A binder for the transcription and mRNA export factor SUS1 has to satisfy two kinds of chemistry at once. The site runs across several helices whose aliphatic side chains offer a long nonpolar surface, but lysines, arginines and a few acids are mixed in among them. Covering that surface means giving the neighboring charges either a partner or access to water.

The target sequence is: MFQDKNSLHSVIDQKLIRSGEKDRLKEYLRQRLIECGWRDQMKAYAKQVITSRPHEQLNVDDLIQEITPKGRAMVPENVKADLLLRIQKTLQEQDVS

The starting design is a 75-residue minibinder with three helices: MNEIVDLFIDIATREVIAEVLIERMEKSGKFSPEVIEQYKEYLQEVVQADEPSEERLERLRDLLQARVDALKSAN

Structure prediction before any mutation:
Amino acid sequence: MFQDKNSLHSVIDQKLIRSGEKDRLKEYLRQRLIECGWRDQMKAYAKQVITSRPHEQLNVDDLIQEITPKGRAMVPENVKADLLLRIQKTLQEQDVS
Amino acid sequence: MNEIVDLFIDIATREVIAEVLIERMEKSGKFSPEVIEQYKEYLQEVVQADEPSEERLERLRDLLQARVDALKSAN
């Protein structure tokens, strides 16, 4: 249970990269996150978290742990579903070939 | 498969954190323009690299650590 899950994600990512579809998926997600307001909200939230602390109290793990769940929660379900479907379609095309 | 979507979102989240940190470094006035540009170039390199999402997350974590360390040193 160590690297098999990470290796599976790496294999999927490599298939996306080799097909040239990872760039398209990244741009698709970027556009959808901008359109739904996610990027603006997350930038404001991260700025609030980071600027509410003196520099001496900044901790990377604390920032990630506080902000990551918000990032996941703020993505609309339809955006996640659409991205997942696009990834699945891309992987099916490669498996068929 | 849902984990891949979460990875993409986590990457975007760390990119936002990185941008906020560099903006704070710029506003501090404690870093030369050359240093600020070097930090910005590395983020662009990480964002545009053809690499697995797990490796990108690790690189982004290291990038965040470097920026936090820089802010702590500049005080």

The binder's first helix supplies most of the interface, and its third reaches the target around Asp13 and from His55 to Ile64. Every structure here, and every gain, loss or neutral result, is a computational estimate rather than a measurement. Mutations are always in the binder, and each variant is compared with its parent, the best design up to that point.

With I4M, I17L and L71I, the binder likely ranks alongside the parent. Met4 adds target His9 to its contact with Ile12, Leu17 reaches beyond target Ile67 to Ile50 and Leu63, and Ile71 trades target His55 for Leu58. Binder Arg24 meanwhile loses hydrogen bonds, which may offset the wider nonpolar contact. The starting design remains the parent.

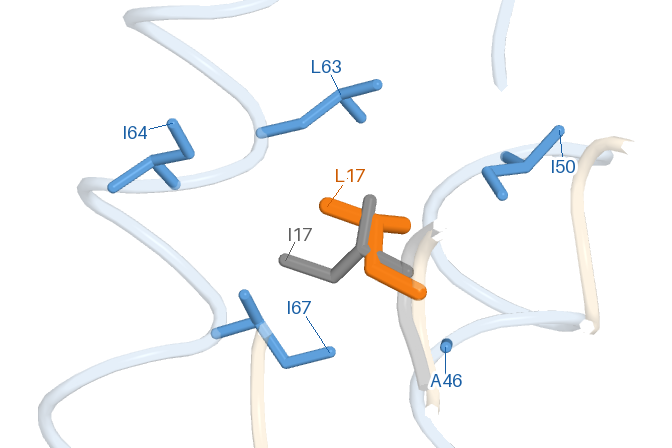
I17L is shown with the old side chain in gray, the new one in orange, and target residues including Ile50, Leu63 and Ile67 in blue. The close-ups each come from a single predicted structure, whose polar contacts are dashed; the text counts only contacts that most of the models share.

The predicted binding outcome for D6Q, I17M and E54L, compared with the parent, is a wash. Gln6 still lies against target Arg72 but cannot form the salt bridge, while Met17 adds target Leu63 and Ile64. Leu54 finds no lasting partner. Extra packing may compensate for the lost charge pair, or neither may matter much.

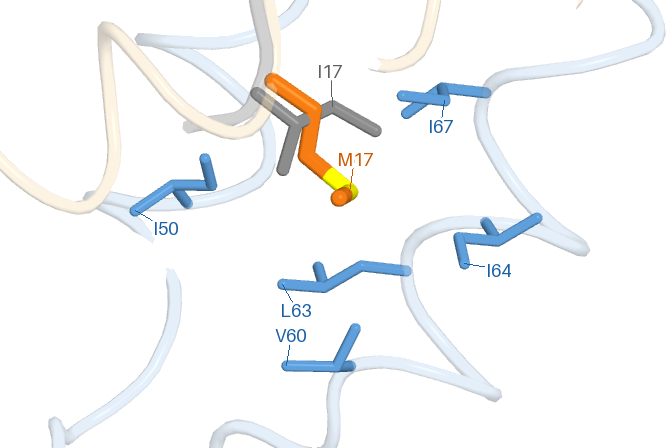
I17M is shown among target Ile50, Val60, Leu63, Ile64 and Ile67.

The V5Q, L7E and A49W mutations are predicted to reduce affinity for the target. Binder Val5 sits against target Lys80, Leu83 and Leu84, whereas Gln5 keeps only the lysine. Glu7 stays on target His9, and Trp49 gains target Asp13 and Lys22. Putting a polar amide at a leucine patch is a plausible cause, though the mutations are not tested separately. None is kept.

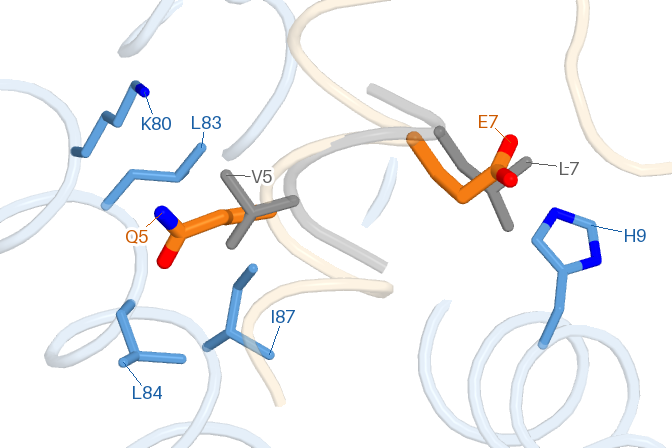
V5Q and L7E are shown with target His9, Lys80, Leu83, Leu84 and Ile87.

With A49S, the binder likely ranks level with the parent. This loop position only grazes target Lys26 as either alanine or serine, so the hydroxyl appears to have little to do.

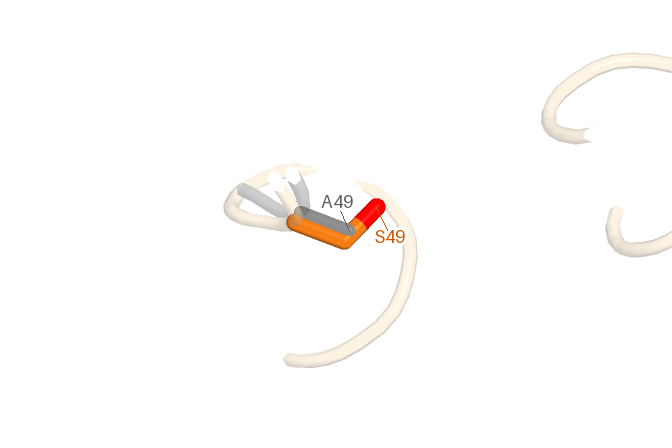
A49S is shown with no target residue near enough to draw.

For M1D, R14Y and R56P, the computed outcome is a wash. Asp1 gives up the methionine's contacts with target Leu84 and Gln88, and Tyr14 meets target Ile64 as the arginine does. Pro56 removes a positive charge from beside target Lys26. That should ease repulsion, but no net benefit appears.

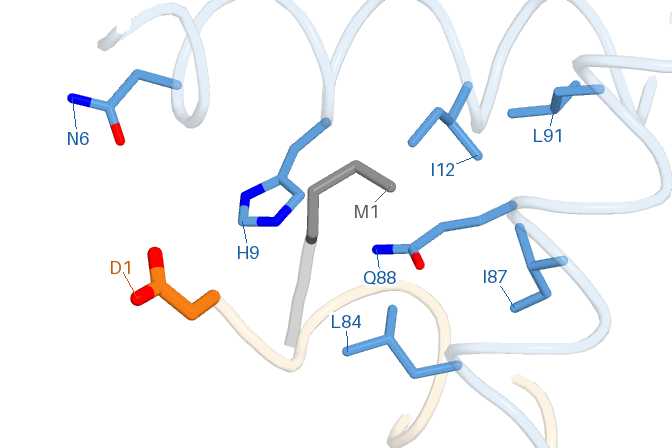
M1D is shown with target residues including His9, Ile12, Leu84 and Gln88.

The D10E mutation is neutral with respect to predicted affinity. Binder Asp10 forms a salt bridge with target Arg72, while the longer glutamate rests against target Thr68. This bridge seems dispensable, perhaps because binder Asp6 pairs with the same arginine.

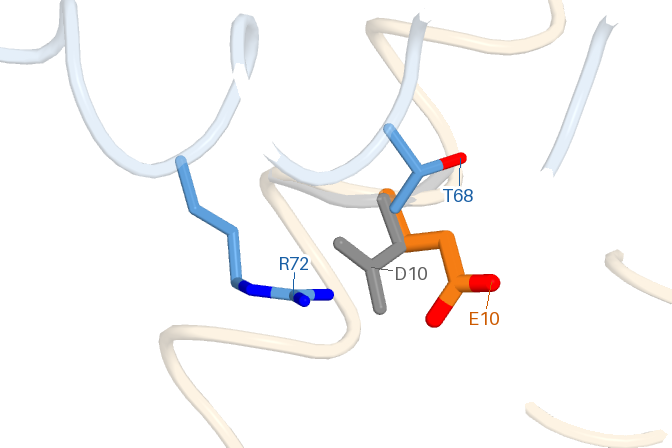
D10E is shown beside target Thr68 and Arg72.

With I4V, I9L and E15F, the binder likely ranks alongside the parent. Val4 keeps target Ile12 and adds His9 and Ile87. Leu9 holds target Val75 but exchanges Arg72 and Lys80 for Leu33, and position 15 stays at the margin of the interface. The aliphatic swaps seem to redistribute contact without improving it.

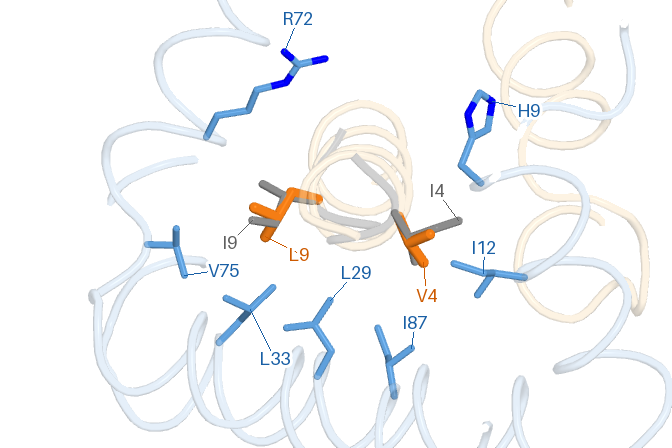
I9L and I4V are shown with target residues including His9, Ile12, Leu33, Val75 and Ile87.

The modelled outcome for E19Q, V20H and K72T is a loss against the parent. Gln19 turns a salt bridge with target Arg39 into a hydrogen bond. His20 retains target Lys47 and Ile50 but misses Ala46, which valine reaches, and Thr72 lets go of target Glu56 and the Leu58 backbone. Binder Glu23 also loses its bridge to target Lys43. Poorer fit and weaker charge pairing could both contribute, and the parent stands.

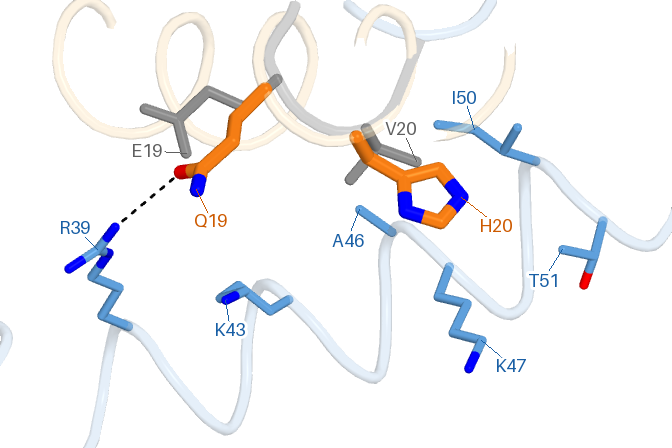
V20H and E19Q are shown with target residues including Arg39, Lys43, Ala46, Lys47 and Ile50.

Together, E23P, R24Y and K72W are expected to leave affinity about unchanged. Pro23 drops the bridge to target Lys43, and Trp72 makes no stable contact. Tyr24 gives up the arginine's hydrogen bonds to the target backbone, but keeps one to His55 and lies against Ile50, Thr51 and Leu58. Binder Lys30 and Phe31 also meet target His55, so new packing may cover the losses.

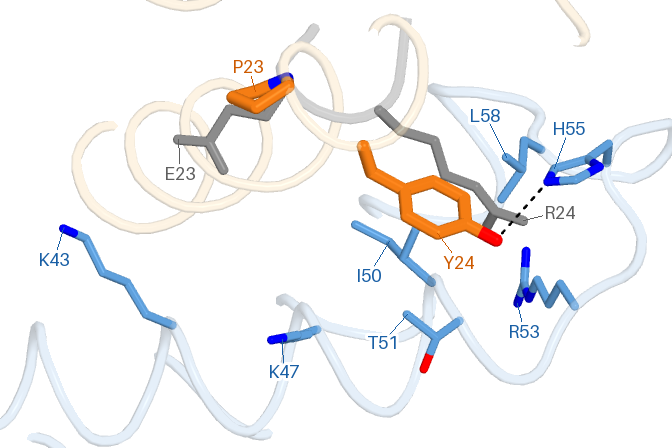
R24Y and E23P are shown with target residues including Lys43, Ile50, Thr51, His55 and Leu58.

With F8M, L21Y and E54A, the binder likely ranks even with the parent. Met8 keeps target Leu83 and exchanges Lys22 and Leu29 for Leu25. Tyr21 leaves target Ile50 for His55, Leu58, Val60 and Leu63, while binder Arg24 loses its hold on that histidine. Ala54 has no steady partner. The rearranged contacts appear to balance.

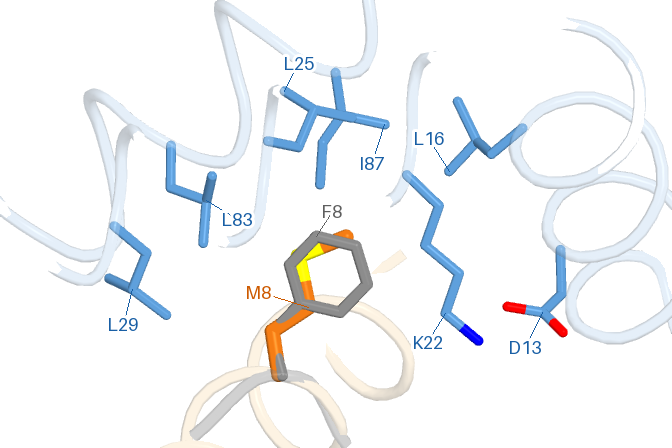
F8M is shown with target residues including Lys22, Leu25, Leu29 and Leu83.

The predicted outcome for K72L is a wash. Leucine loses both the contact with target Glu56 and the hydrogen bond to the target's Leu58 backbone. As a lone mutation, it suggests that these contribute little, and that the earlier loss involving K72T owes more to binder positions 19 and 20.

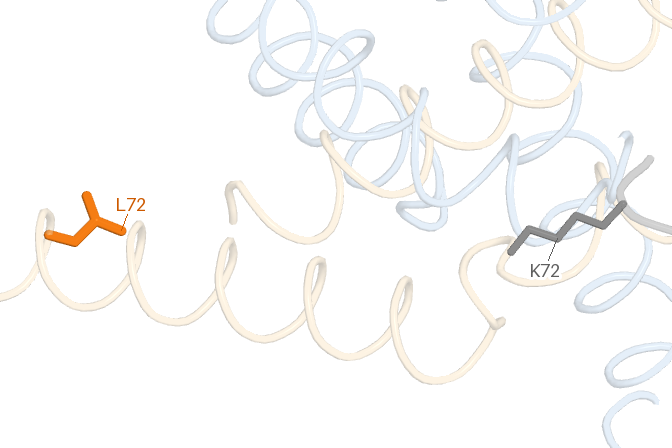
K72L is shown with the old binder laid onto the new pose and no target residue near enough to draw.

The M1S, I4L and N75S mutations enhance predicted affinity for the target. Ser1 only brushes the surface, Leu4 adds target Asp13 to Ile12, and Ser75 settles against target His55, which asparagine scarcely reaches. Binder Arg61 also gains target Val60, as it does in some neutral variants. These modest changes do not single out a cause. All three mutations pass into the new parent.

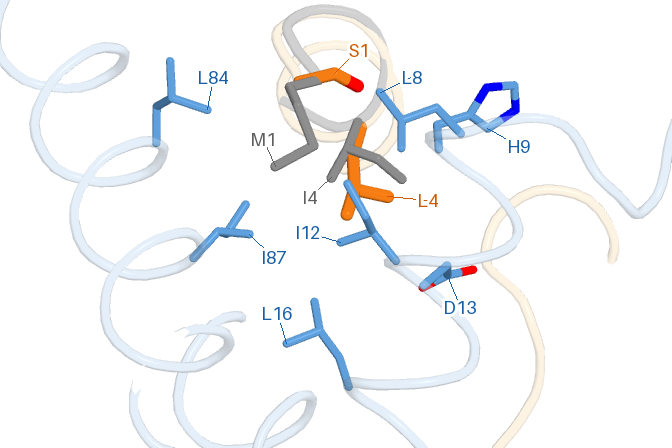
I4L and M1S are shown with target residues including His9, Ile12, Asp13 and Leu84.

With V20I, L64N and K72R, the binder likely ranks below this parent. Ile20 touches the same target residues as valine, but Asn64 abandons target Val60 and Ile64, and Arg72 disengages. The pose shifts, and binder Leu4 and Leu7 lose their partners around target His9 to Asp13. Since position 72 tolerates losing its contacts, the polar replacement of binder Leu64 is the leading suspect. The variant is dropped.

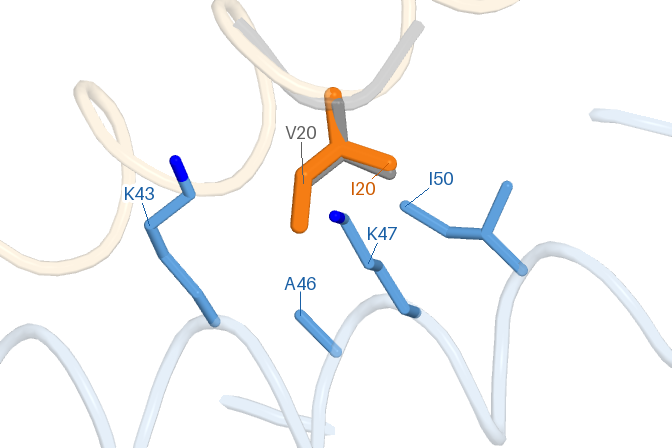
V20I is shown against target Lys43, Ala46, Lys47 and Ile50.

For V20W, R24M and E51Y, the computed outcome is a large loss. Trp20 no longer reaches target Lys43 or Ala46, Met24 keeps target Ile50 but none of the arginine's hydrogen bonds, and position 51 loses its backbone hydrogen bond to target Lys22. The binder also shifts on the target. An indole may be too bulky where valine fits between the helices, although the missing polar contacts could share the blame. The parent is unchanged.

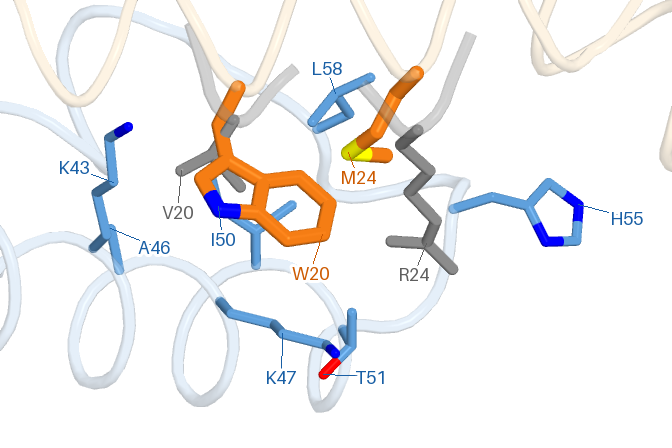
V20W and R24M are shown with target residues including Lys43, Ala46, Lys47, Ile50 and His55.

The I17V, L21V and E23G mutations are predicted to reduce affinity. Val17 keeps target Ile67 and adds Ile64, while Val21 moves from target Ile50 to Val60. Gly23 forfeits salt bridges to target Lys43 and Lys47, and binder Asp6 loses its bridge to target Arg72. Proline is tolerated at position 23 in an earlier combination, so the cost may come from shrinking three nearby side chains at once. None is carried forward.

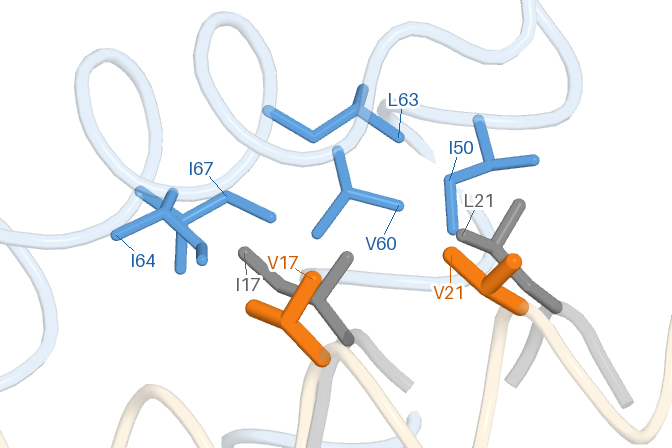
I17V and L21V are shown among target Ile50, Val60, Leu63, Ile64 and Ile67.

With S53A, the binder likely ranks above the parent. At the start of the third helix, alanine keeps the backbone hydrogen bond to target Asp13 but gives up the hydroxyl's bonds to Asp13 and Lys22. The backbone of binder Gln48 gains a bond to target Lys26. The contacts do not readily explain the result, though the serine's bonds may fail to repay the cost of shedding water. Ala53 joins the parent.

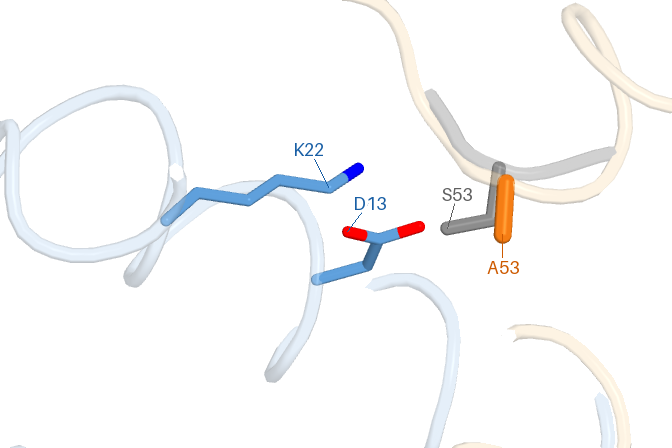
S53A is shown beside target Asp13 and Lys22.

The predicted binding outcome for F8M, D50S and E51D is a gain. In this parent, binder Phe8 touches only target Lys22, whereas the flexible Met8 lies among target Leu25, Lys26, Leu29 and Leu83. Ser50 removes an acid from near target Asp23, and position 51 loses its backbone bond to target Lys22. Better packing and less repulsion are both plausible, but F8M also occurs in a neutral variant and cannot take sole credit. This variant becomes the parent.

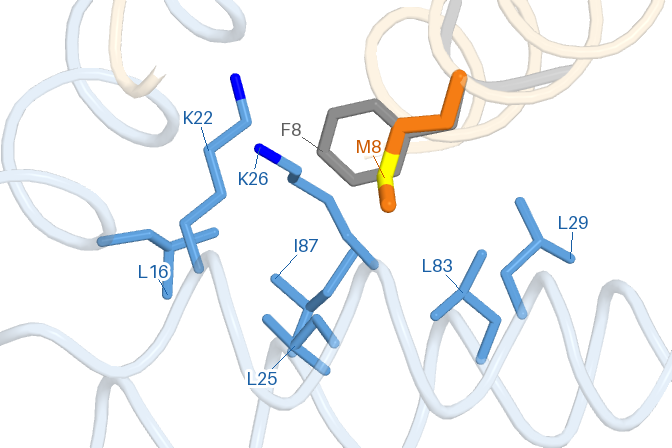
F8M is shown with target residues including Lys22, Leu25, Lys26, Leu29 and Leu83.

The E23Q, D51E and V68E mutations sharply reduce predicted affinity. Gln23 loses the bridges to target Lys43 and Lys47, Glu51 gains one to target Lys22, and Glu68 leaves target Leu58 and Val60. The pose shifts, and binder Asp6 loses its bridge to target Arg72. A carboxylate is a poor match for the nonpolar patch that valine covers, which may compound the lost charge pairs. The parent is retained.

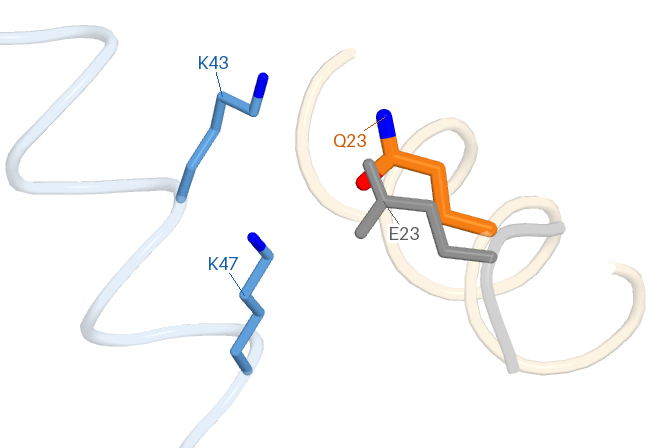
E23Q is shown beside target Lys43 and Lys47.

The best design overall carries M1S, I4L, F8M, D50S, E51D, S53A and N75S. It is predicted to bind far better than the starting design, and its interface is modelled with confidence.

Its sequence is: SNELVDLMIDIATREVIAEVLIERMEKSGKFSPEVIEQYKEYLQEVVQASDPAEERLERLRDLLQARVDALKSAS

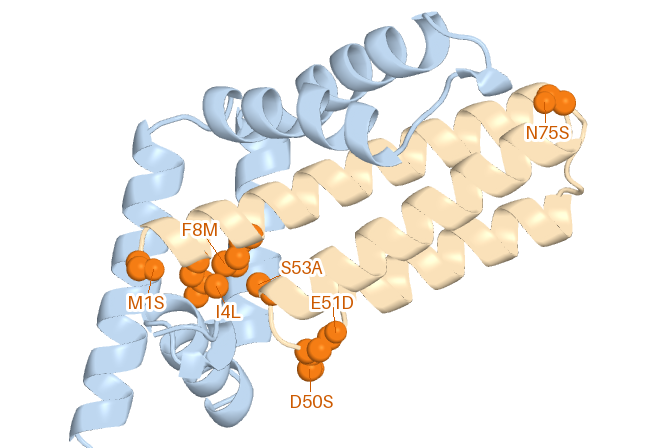
The final complex is shown with the target in pale blue, the binder in pale orange and the side chains that differ from the start as orange spheres.

The predictions favor a long helix with an aliphatic face. On the binder, that means Val5 against target Leu83 and Leu84, Met8 among target Leu25, Leu29 and Leu83, and a compact Val20 beside target Ala46. Binder Ala12 and Val16 cover target Trp38 but are untested, while position 17 accepts isoleucine, leucine or methionine. On the third helix, nonpolar Leu64 and Val68 are favored over the patch around target Val60.

Around this core, the best model pairs binder Asp6 and Asp10 with target Arg72, binder Glu15 and Glu19 with target Arg39, and binder Glu23 with target Lys43 and Lys47, though some bridges can go without a net cost. Binder position 24 accepts arginine or tyrosine, both able to hydrogen bond to target His55, and the contacts of binder Lys72 appear dispensable. Alanine at binder position 53 is the only predicted gain traced to a single mutation, while Leu4 and an uncharged residue at 50 belong to favorable combinations. The predictions argue against polar or charged side chains at binder positions 5, 64 and 68, and against enlarging Val20, although each of these warnings rests on variants with several mutations.